A protruding loop of serine, proline and glycine offers a binder little to grip: small hydroxyl groups, one nonpolar ring and exposed backbone. On the replication restart protein PriB from Haemophilus influenzae, such a loop adjoins strands bearing lysine, histidine and glutamine, polar groups that need new partners when they give up water.

The target sequence is: MLKSNLKIDNRFSVMGVVSQLPKRLKSPSGIEHCKFLLEHRSDQIESGFTRQAWLKMPVQISGNQLIEKTQSITVGSKILVVGFITSHKTQSGLCQLVLHAEQIEFID

The starting design is a 91-residue minibinder: GEVYFDEDSIYFSPDATDEEIKEQISNFYHEPVGAVVRDGNNVYALFMEGDKVLGAVEYDFSTKKAKQYYNDEKNKKILKKLKKLYKEQNQ

Predicted starting complex, target first:
């Protein structure tokens, strides 16, 4: 018997290629952040037919454990990012989704 | 009012609200600003854990320049002052 305790879940997983030079900064609180754009292209199955998916996901990696893994990330790096998504308003008032990484893995 | 805080552009309009400042700086770092305090011509966005001030961003409305105060030895005095201002303005 499977038990589910995911009543409010926010888990997002995407593989992609880093398409923007990672930007790194340390906040005044002492937390380090790495931000980049992850481009994903794939064929997905939707109602039994193939759907091409293409997206560019802003990714943020924060905290000392994960930030060490980011040192080798460059434009062209292939990575899997798993985490949660949230939105932020831009200065123009538009919403931008950001994937906050909990786990990253290099592909190849 | 307008609040601009990024690598290349820093500007807070004179009528910028505390919430506008919090939002823009929180968005830049993707890290919540816990409070805003004001002292003379300066506004301070505080990064906090409980009521402990871990660091701050200062904007000087007269010079239109910002400065970051990190959680290190040289900033101990200013961070203690900011904690005092936080308690005075947020109680």
């Amino acid at each position: 018997m499977l038990k589910s305790n995911l009543k409010i879940d926010n888990r997002f997983s995407v593989m992609g290629v880093v398409s923007q030079l990672p930007k790194r900064l340390k906040s005044p609180s002492g937390i380090e952040h790495c931000k980049f754009l992850l481009e994903h292209r794939s064929d997905q199955i939707e109602s039994g037919f193939t759907r091409q998916a293409w997206l560019k996901m802003p990714v943020q990696i924060s905290g000392n454990q994960l930030i060490e893994k980011t040192q080798s990330i460059t434009v062209g790096s292939k990575i899997l990012v798993v985490g949660f998504i949230t939105s932020h308003k831009t200065q123009s008032g538009l919403c931008q989704l950001v994937l906050h990484a909990e786990q990253i893995e290099f592909i190849d | 009012g307008e609040v601009y805080f990024d690598e290349d552009s820093i500007y807070f309009s004179p009528d910028a609200t505390d919430e506008e400042i919090k939002e823009q700086i929180s968005n830049f770092y993707h890290e919540p600003v816990g409070a805003v305090v004001r002292d003379g011509n300066n506004v301070y966005a505080l990064f906090m854990e409980g009521d402990k001030v871990l660091g701050a961003v200062e904007y000087d409305f007269s010079t239109k320049k910002a400065k970051q105060y990190y959680n290190d030895e040289k900033n101990k005095k200013i961070l203690k002052k900011l904690k005092k201002l936080y308690k005075e303005q947020n109680q």

Every structure and binding effect described here is computed rather than measured. Replacements are always in the binder, and each variant is made from the running best, initially the starting design.

We begin with H30D/Y70L, in two binder loops. His30 lies against target Lys35 and Gln60, with a backbone hydrogen bond to the latter. Tyr70 covers target Lys26, Ser27 and Pro28 and bonds to the Lys26 backbone. This variant is predicted to bind more weakly than the running best. The binder shifts, Asp30 only grazes the target, and Leu70 retains just target Pro28. Either loss could be responsible.

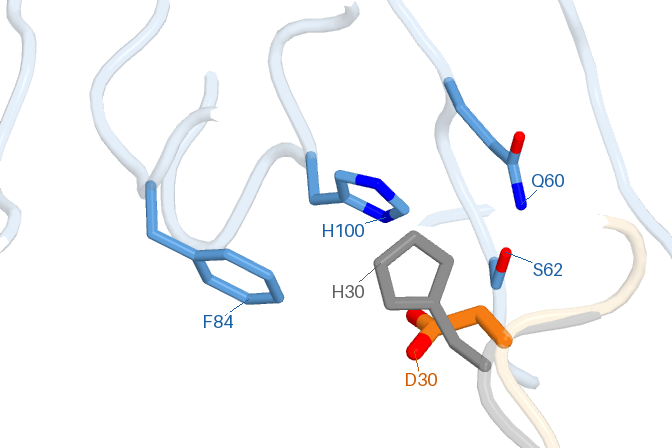
H30D is shown near target Gln60, Ser62, Phe84 and His100, with the old binder overlaid on the new pose, the old side chain gray, the new orange and target residues blue. Only one of the repeated predictions is pictured each time, with dashes for its possible hydrogen bonds; the description keeps to bonds found in a majority of the models.

E7D/I25F alters loop residue Glu7, which brushes target Lys23, and Ile25 in the first helix, which has no stable target contact. The pair is worth a look because it is predicted to impair binding. Neither new residue holds the target, while binder Phe28 and Gln68 lose target Leu25 and Pro28 respectively, suggesting an indirect effect.

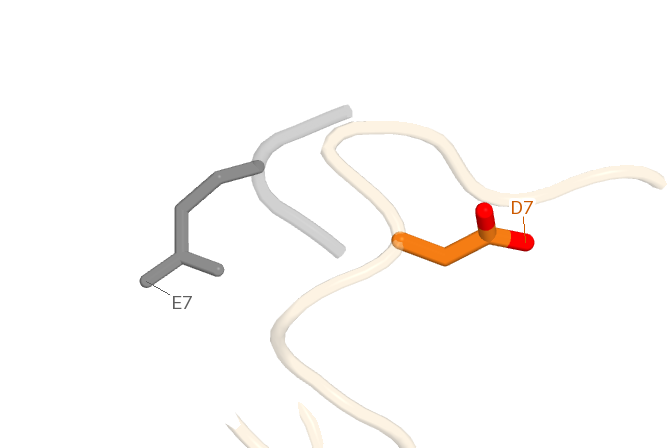
E7D is shown in overlay, with no target residue close enough to draw.

V3I enlarges Val3, a first-strand residue without a lasting target contact. The computed verdict is essentially unchanged binding. Ile3 only skims target Gln91, probably too lightly to matter, and is not kept.

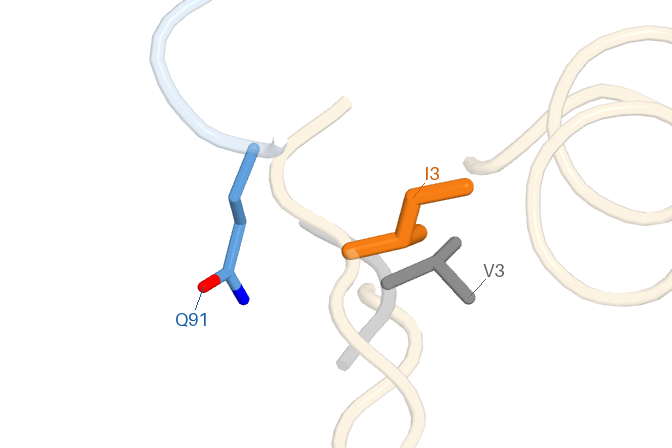
V3I is shown beside target Gln91.

E7D/Q24Y/N27F/H30G changes Glu7 and Gln24, which graze target Lys23 and Gln91 respectively, and His30, which rests on target Lys35 and Gln60. It also replaces Asn27 of the first helix, which touches target His88 and bonds to the backbone of target Lys89. Here the replacements lower predicted binding. No reliable pose emerges, so the cause cannot be traced.

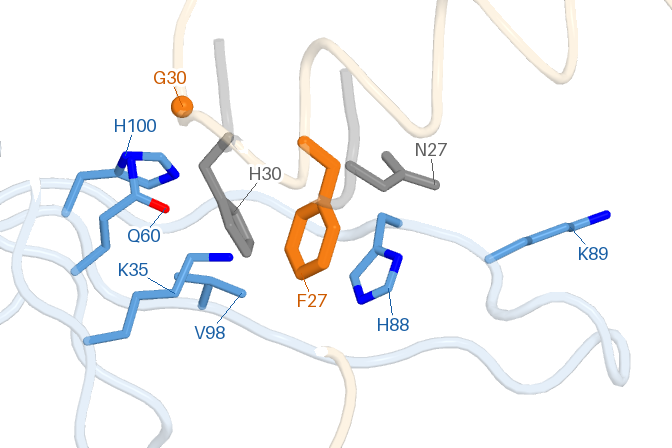
H30G and N27F are shown with target Lys35, Gln60, His88 and Lys89.

N27T/Y29V again removes the Asn27 contacts with target His88 and Lys89, along with the Tyr29 ring that lies across target Leu25, Ser27 and Pro28. If these replacements were made, binding would be expected to suffer severely. The binder cannot be placed with confidence. Lost aromatic packing is a plausible cause, as is putting two beta-branched residues in a helix.

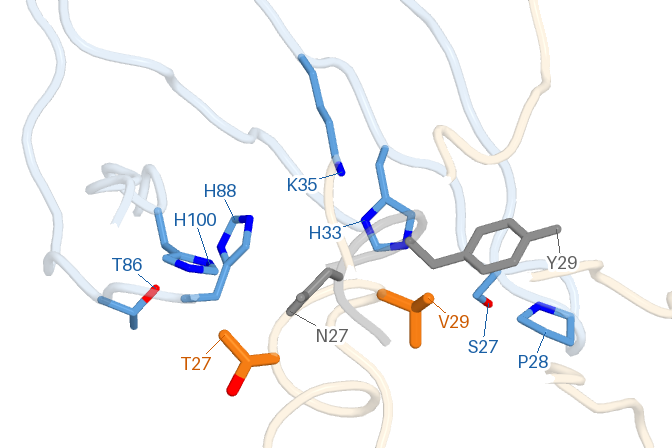
Y29V and N27T are shown with target Ser27, Pro28, His33 and His88.

H30Y/Y70Q revisits His30, on target Lys35 and Gln60, and Tyr70, on target Lys26 through Pro28. This variant is expected to bind more weakly, though with some doubt. Tyr30 keeps the histidine's contacts and adds target His88, whereas Gln70 loses target Ser27 and the backbone bond. Position 70 looks the likelier culprit, but the two effects are not separated.

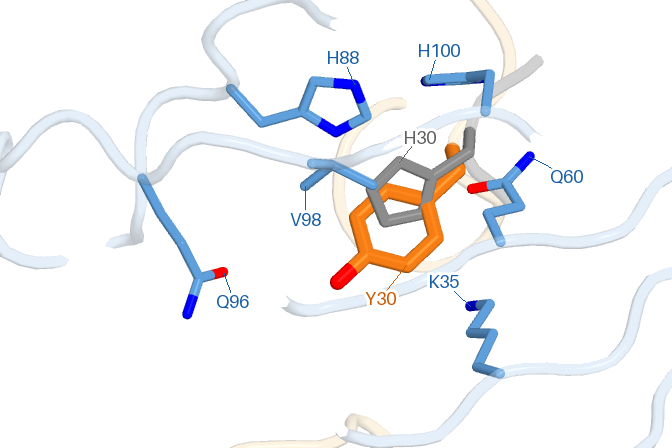
H30Y is shown with target Lys35, Gln60, His88 and their neighbors.

H30Y/E31Q pairs the same replacement of His30 with one at loop residue Glu31, which hydrogen-bonds to target Ser27, Ser29 and His33 and leans on target Ile31. The combination is instructive because it impairs modelled binding. There is no dependable pose to inspect, but an amide may be unable to replace a carboxylate that accepts several hydrogen bonds at once.

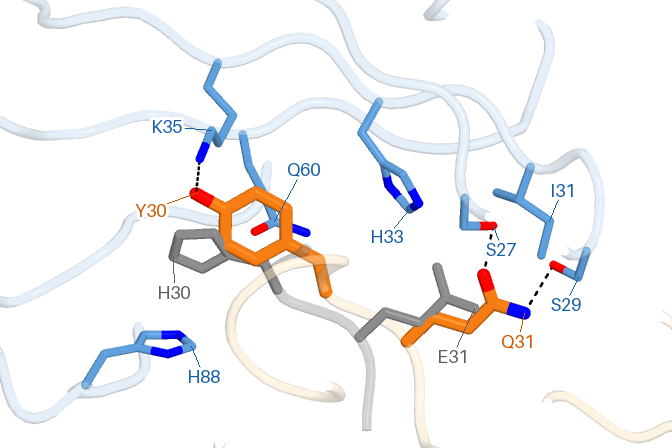
H30Y and E31Q are shown with target Ser27, Ser29, His33, Lys35 and Gln60.

Y4P/Y70R removes two rings: Tyr4, against target Gln91, and Tyr70, against target Lys26 through Pro28. The predicted verdict is reduced binding, with the pose unresolved. Proline may disrupt the first strand, and flexible arginine may cover the target loop less well than tyrosine.

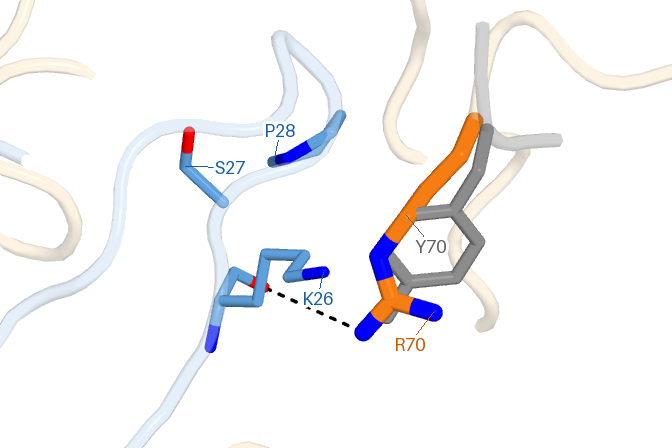
Y70R is shown with target Lys26, Ser27 and Pro28.

H30D/N90L replaces His30, still on target Lys35 and Gln60, and Asn90 in the second helix, which has no steady partner on the target. Here the pair slightly raises predicted binding and becomes the running best. Asp30 hydrogen-bonds to target Ser62 and His100, and binder Asn27 gains a backbone bond to target Gln60, although binder Glu31 loses its bond to target His33. The new bonds may explain the gain, but Asp30 does not form them alongside Y70L, and Leu90 could contribute indirectly.

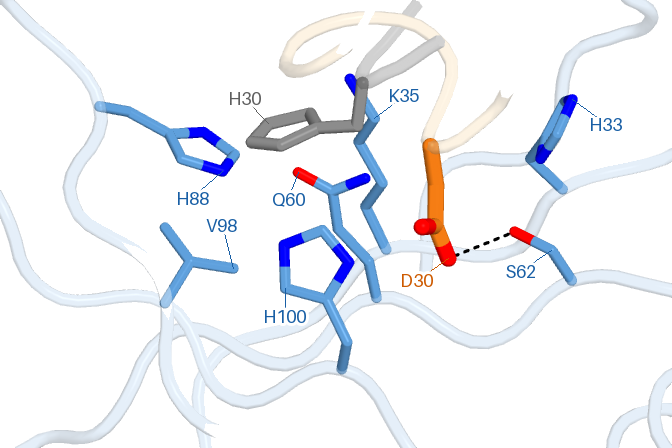
H30D is shown with target Gln60, Ser62, His100 and their neighbors.

S9H enlarges Ser9, a second-strand residue just within reach of target Gln91. If it were made, binding would be expected to stay about the same. His9 settles against that glutamine and binder Tyr4 meets target Lys89, but these contacts seem to add little. Ser9 stays.

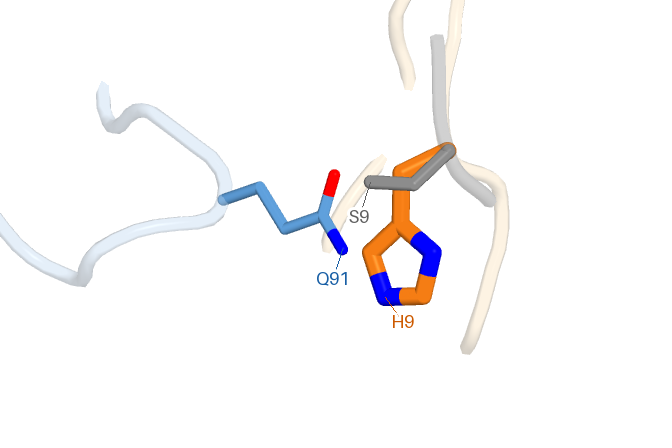
S9H is shown beside target Gln91.

F28Y/D30Y/T63K/Q68I changes Phe28, whose backbone bonds to target Lys35; Asp30, bonded to target Ser62 and His100; Thr63, in a loop off the interface; and Gln68, a strand residue on target Pro28. This variant is predicted to bind more strongly, and all four replacements are carried forward. In a shifted pose, Tyr28 reaches target Leu25, and Tyr30 lies against target Lys35, Gln60, His88 and Val98, with a backbone bond to Gln60. Ile68 stays on target Pro28, and Lys63 makes no steady contact. Binder Glu31 regains its bond to target His33, and binder Asn71 engages target Ser29. Broader nonpolar packing may help, though no single replacement can claim the credit.

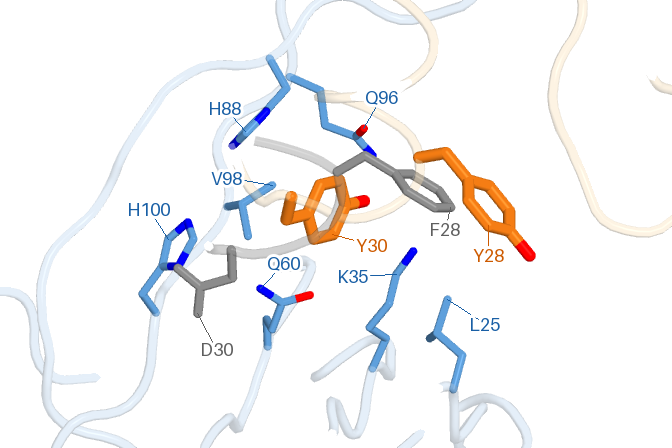
D30Y and F28Y are shown with target Leu25, Lys35, Gln60, His88 and Val98.

Y70Q/N71L changes Tyr70, over target Lys26 through Pro28, and Asn71, which bonds to the backbone of target Pro28 and Ser29. It merits attention because predicted binding hardly moves. Gln70 bonds to the backbone of target Ser27, perhaps offsetting the near loss of contact at Leu71. Neither replacement is kept.

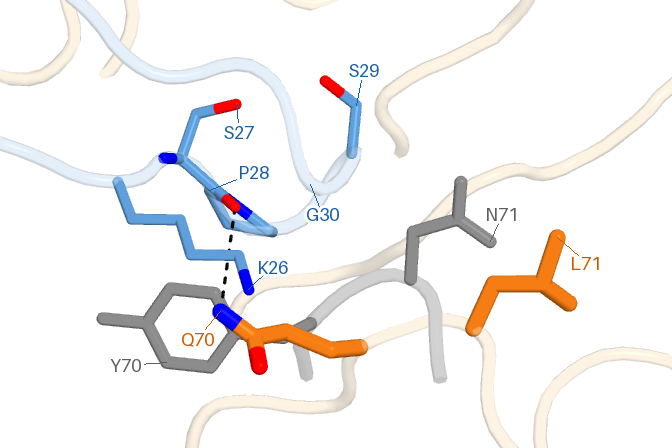
Y70Q and N71L are shown with target Lys26 through Gly30.

Y30G/V36L/I68Q/L85K takes the Tyr30 ring off target Lys35, Gln60, His88 and Val98, reverts Ile68 on target Pro28, and changes Val36 and Leu85, both outside the interface. The computed verdict is roughly unchanged binding, and the running best stands. Gly30 makes only glancing contact, while Gln68 keeps target Pro28. The binder shifts, bringing its Tyr4 onto target Lys89 and Thr90 and its Asp6 to target His88, which may compensate.

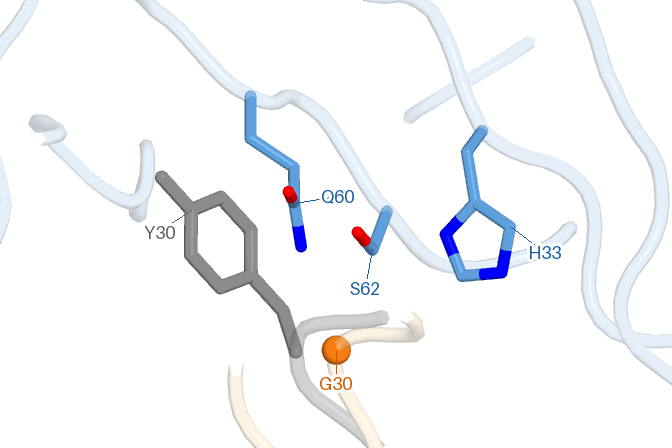
Y30G is shown in overlay with target His33, Gln60 and Ser62.

E58R reverses the charge of Glu58, a fifth-strand residue with no persistent target contact. Here the replacement raises predicted binding and joins the running best. Arg58 has no such contact either, so the contacts do not explain the gain.

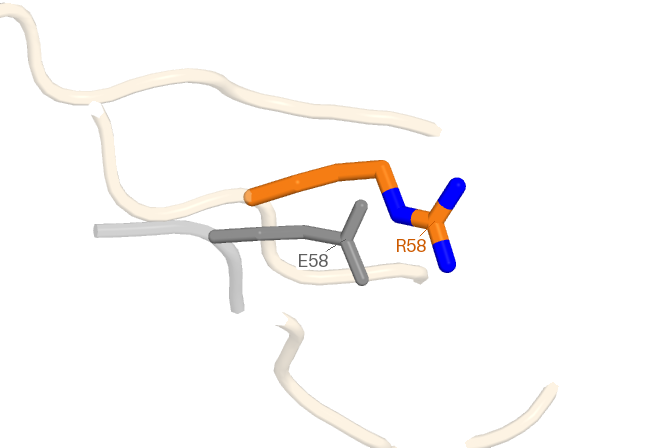
E58R is shown with no target residue near enough to draw.

E23N/Y29N/Y30N/L54Q puts amides at four positions. Glu23 grazes target Lys89, Tyr29 covers target Ser27 and Pro28, Tyr30 now rests on target Leu25, His33 and Lys35, and Leu54 touches target Ser29. If these replacements were made, the prediction is that binding would be badly compromised. No trustworthy pose results, plausibly because so much packing surface disappears at once.

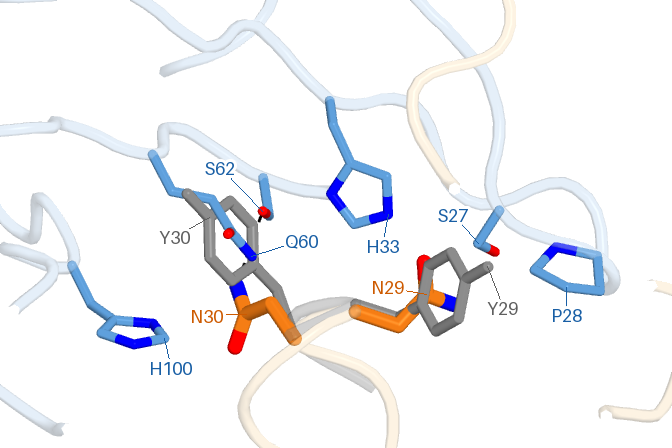
Y30N and Y29N are shown in overlay with target Ser27, Pro28, His33 and Gln60.

Y30Q changes only Tyr30, which lies on target Leu25, His33 and Lys35 and makes a backbone bond to target Gln60. This variant is expected to bind far more weakly than the running best. Gln30 touches target Gln60 and bonds to target His100, but the ring's packing and the backbone bond are gone, and binder Asn71 loses target Ser29. The ring appears important to this arrangement, although the earlier glycine variant suggests that another pose, with other replacements, can manage without it.

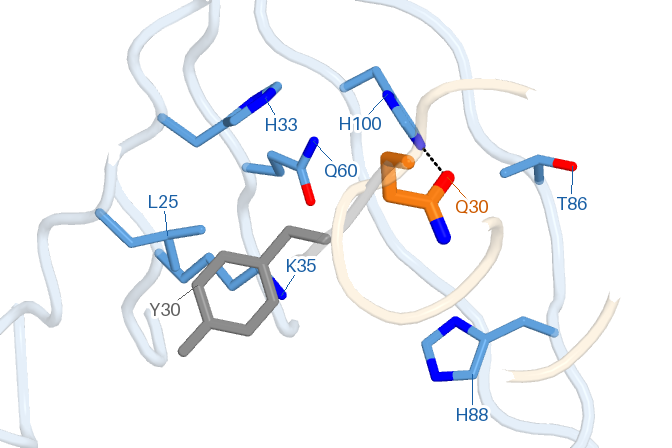
Y30Q is shown with target Leu25, His33, Lys35, Gln60 and His100.

E31D shortens Glu31, the hydrogen-bond partner of target Ser27, Ser29 and His33, by one methylene. It is worth a look because it greatly impairs predicted binding. Asp31 keeps both serines but loses the histidine, the pose shifts, and binder Tyr30 leaves target Leu25, His33 and Lys35. Since charge is conserved, reach is the likely problem: the shorter side chain seems to hold the serines at the cost of displacing its neighbor.

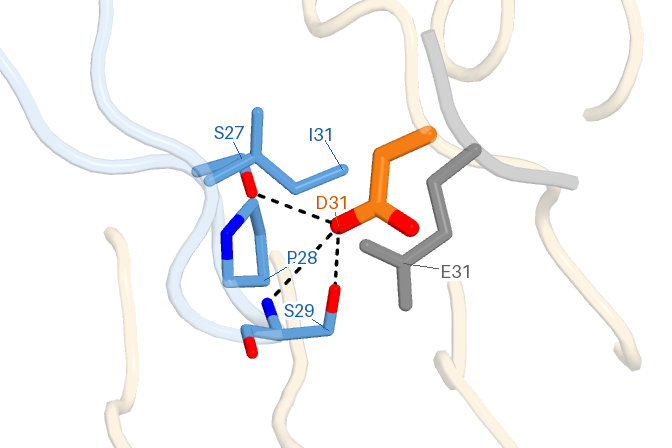
E31D is shown in overlay with target Ser27, Pro28, Ser29 and Ile31.

The best design overall is F28Y/H30Y/E58R/T63K/Q68I/N90L. It is predicted to bind far better than the start, with moderate confidence in its modelled interface.

Its sequence is: GEVYFDEDSIYFSPDATDEEIKEQISNYYYEPVGAVVRDGNNVYALFMEGDKVLGAVRYDFSKKKAKIYYNDEKNKKILKKLKKLYKEQLQ

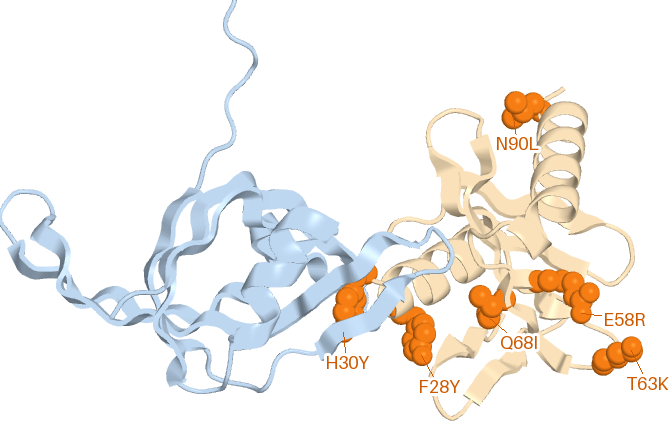
The final complex is shown with the target pale blue, the binder pale orange and side chains that differ from the start as orange spheres.

The predictions favor a binder that surrounds the target's Ser27, Pro28 and Ser29 while covering the adjoining strands. The clearest preferences are glutamate at binder position 31, long enough to bridge both serines and target His33, and tyrosine at 30, lying on target Leu25, His33 and Lys35 with its backbone bonded to target Gln60. Arginine at binder position 58 is also favored, for no evident reason at the interface.

Around target Pro28, the favored design uses aromatic or aliphatic side chains at binder positions 29, 47, 68 and 70, while binder Leu54 and Asn71 meet target Ser29. None of these is tested alone, and positions 68, 70 and 71 tolerate some combined changes. The predictions argue against shortening binder Glu31, exchanging its neighboring tyrosines for amide side chains, or expecting much from extra contact with target Gln91.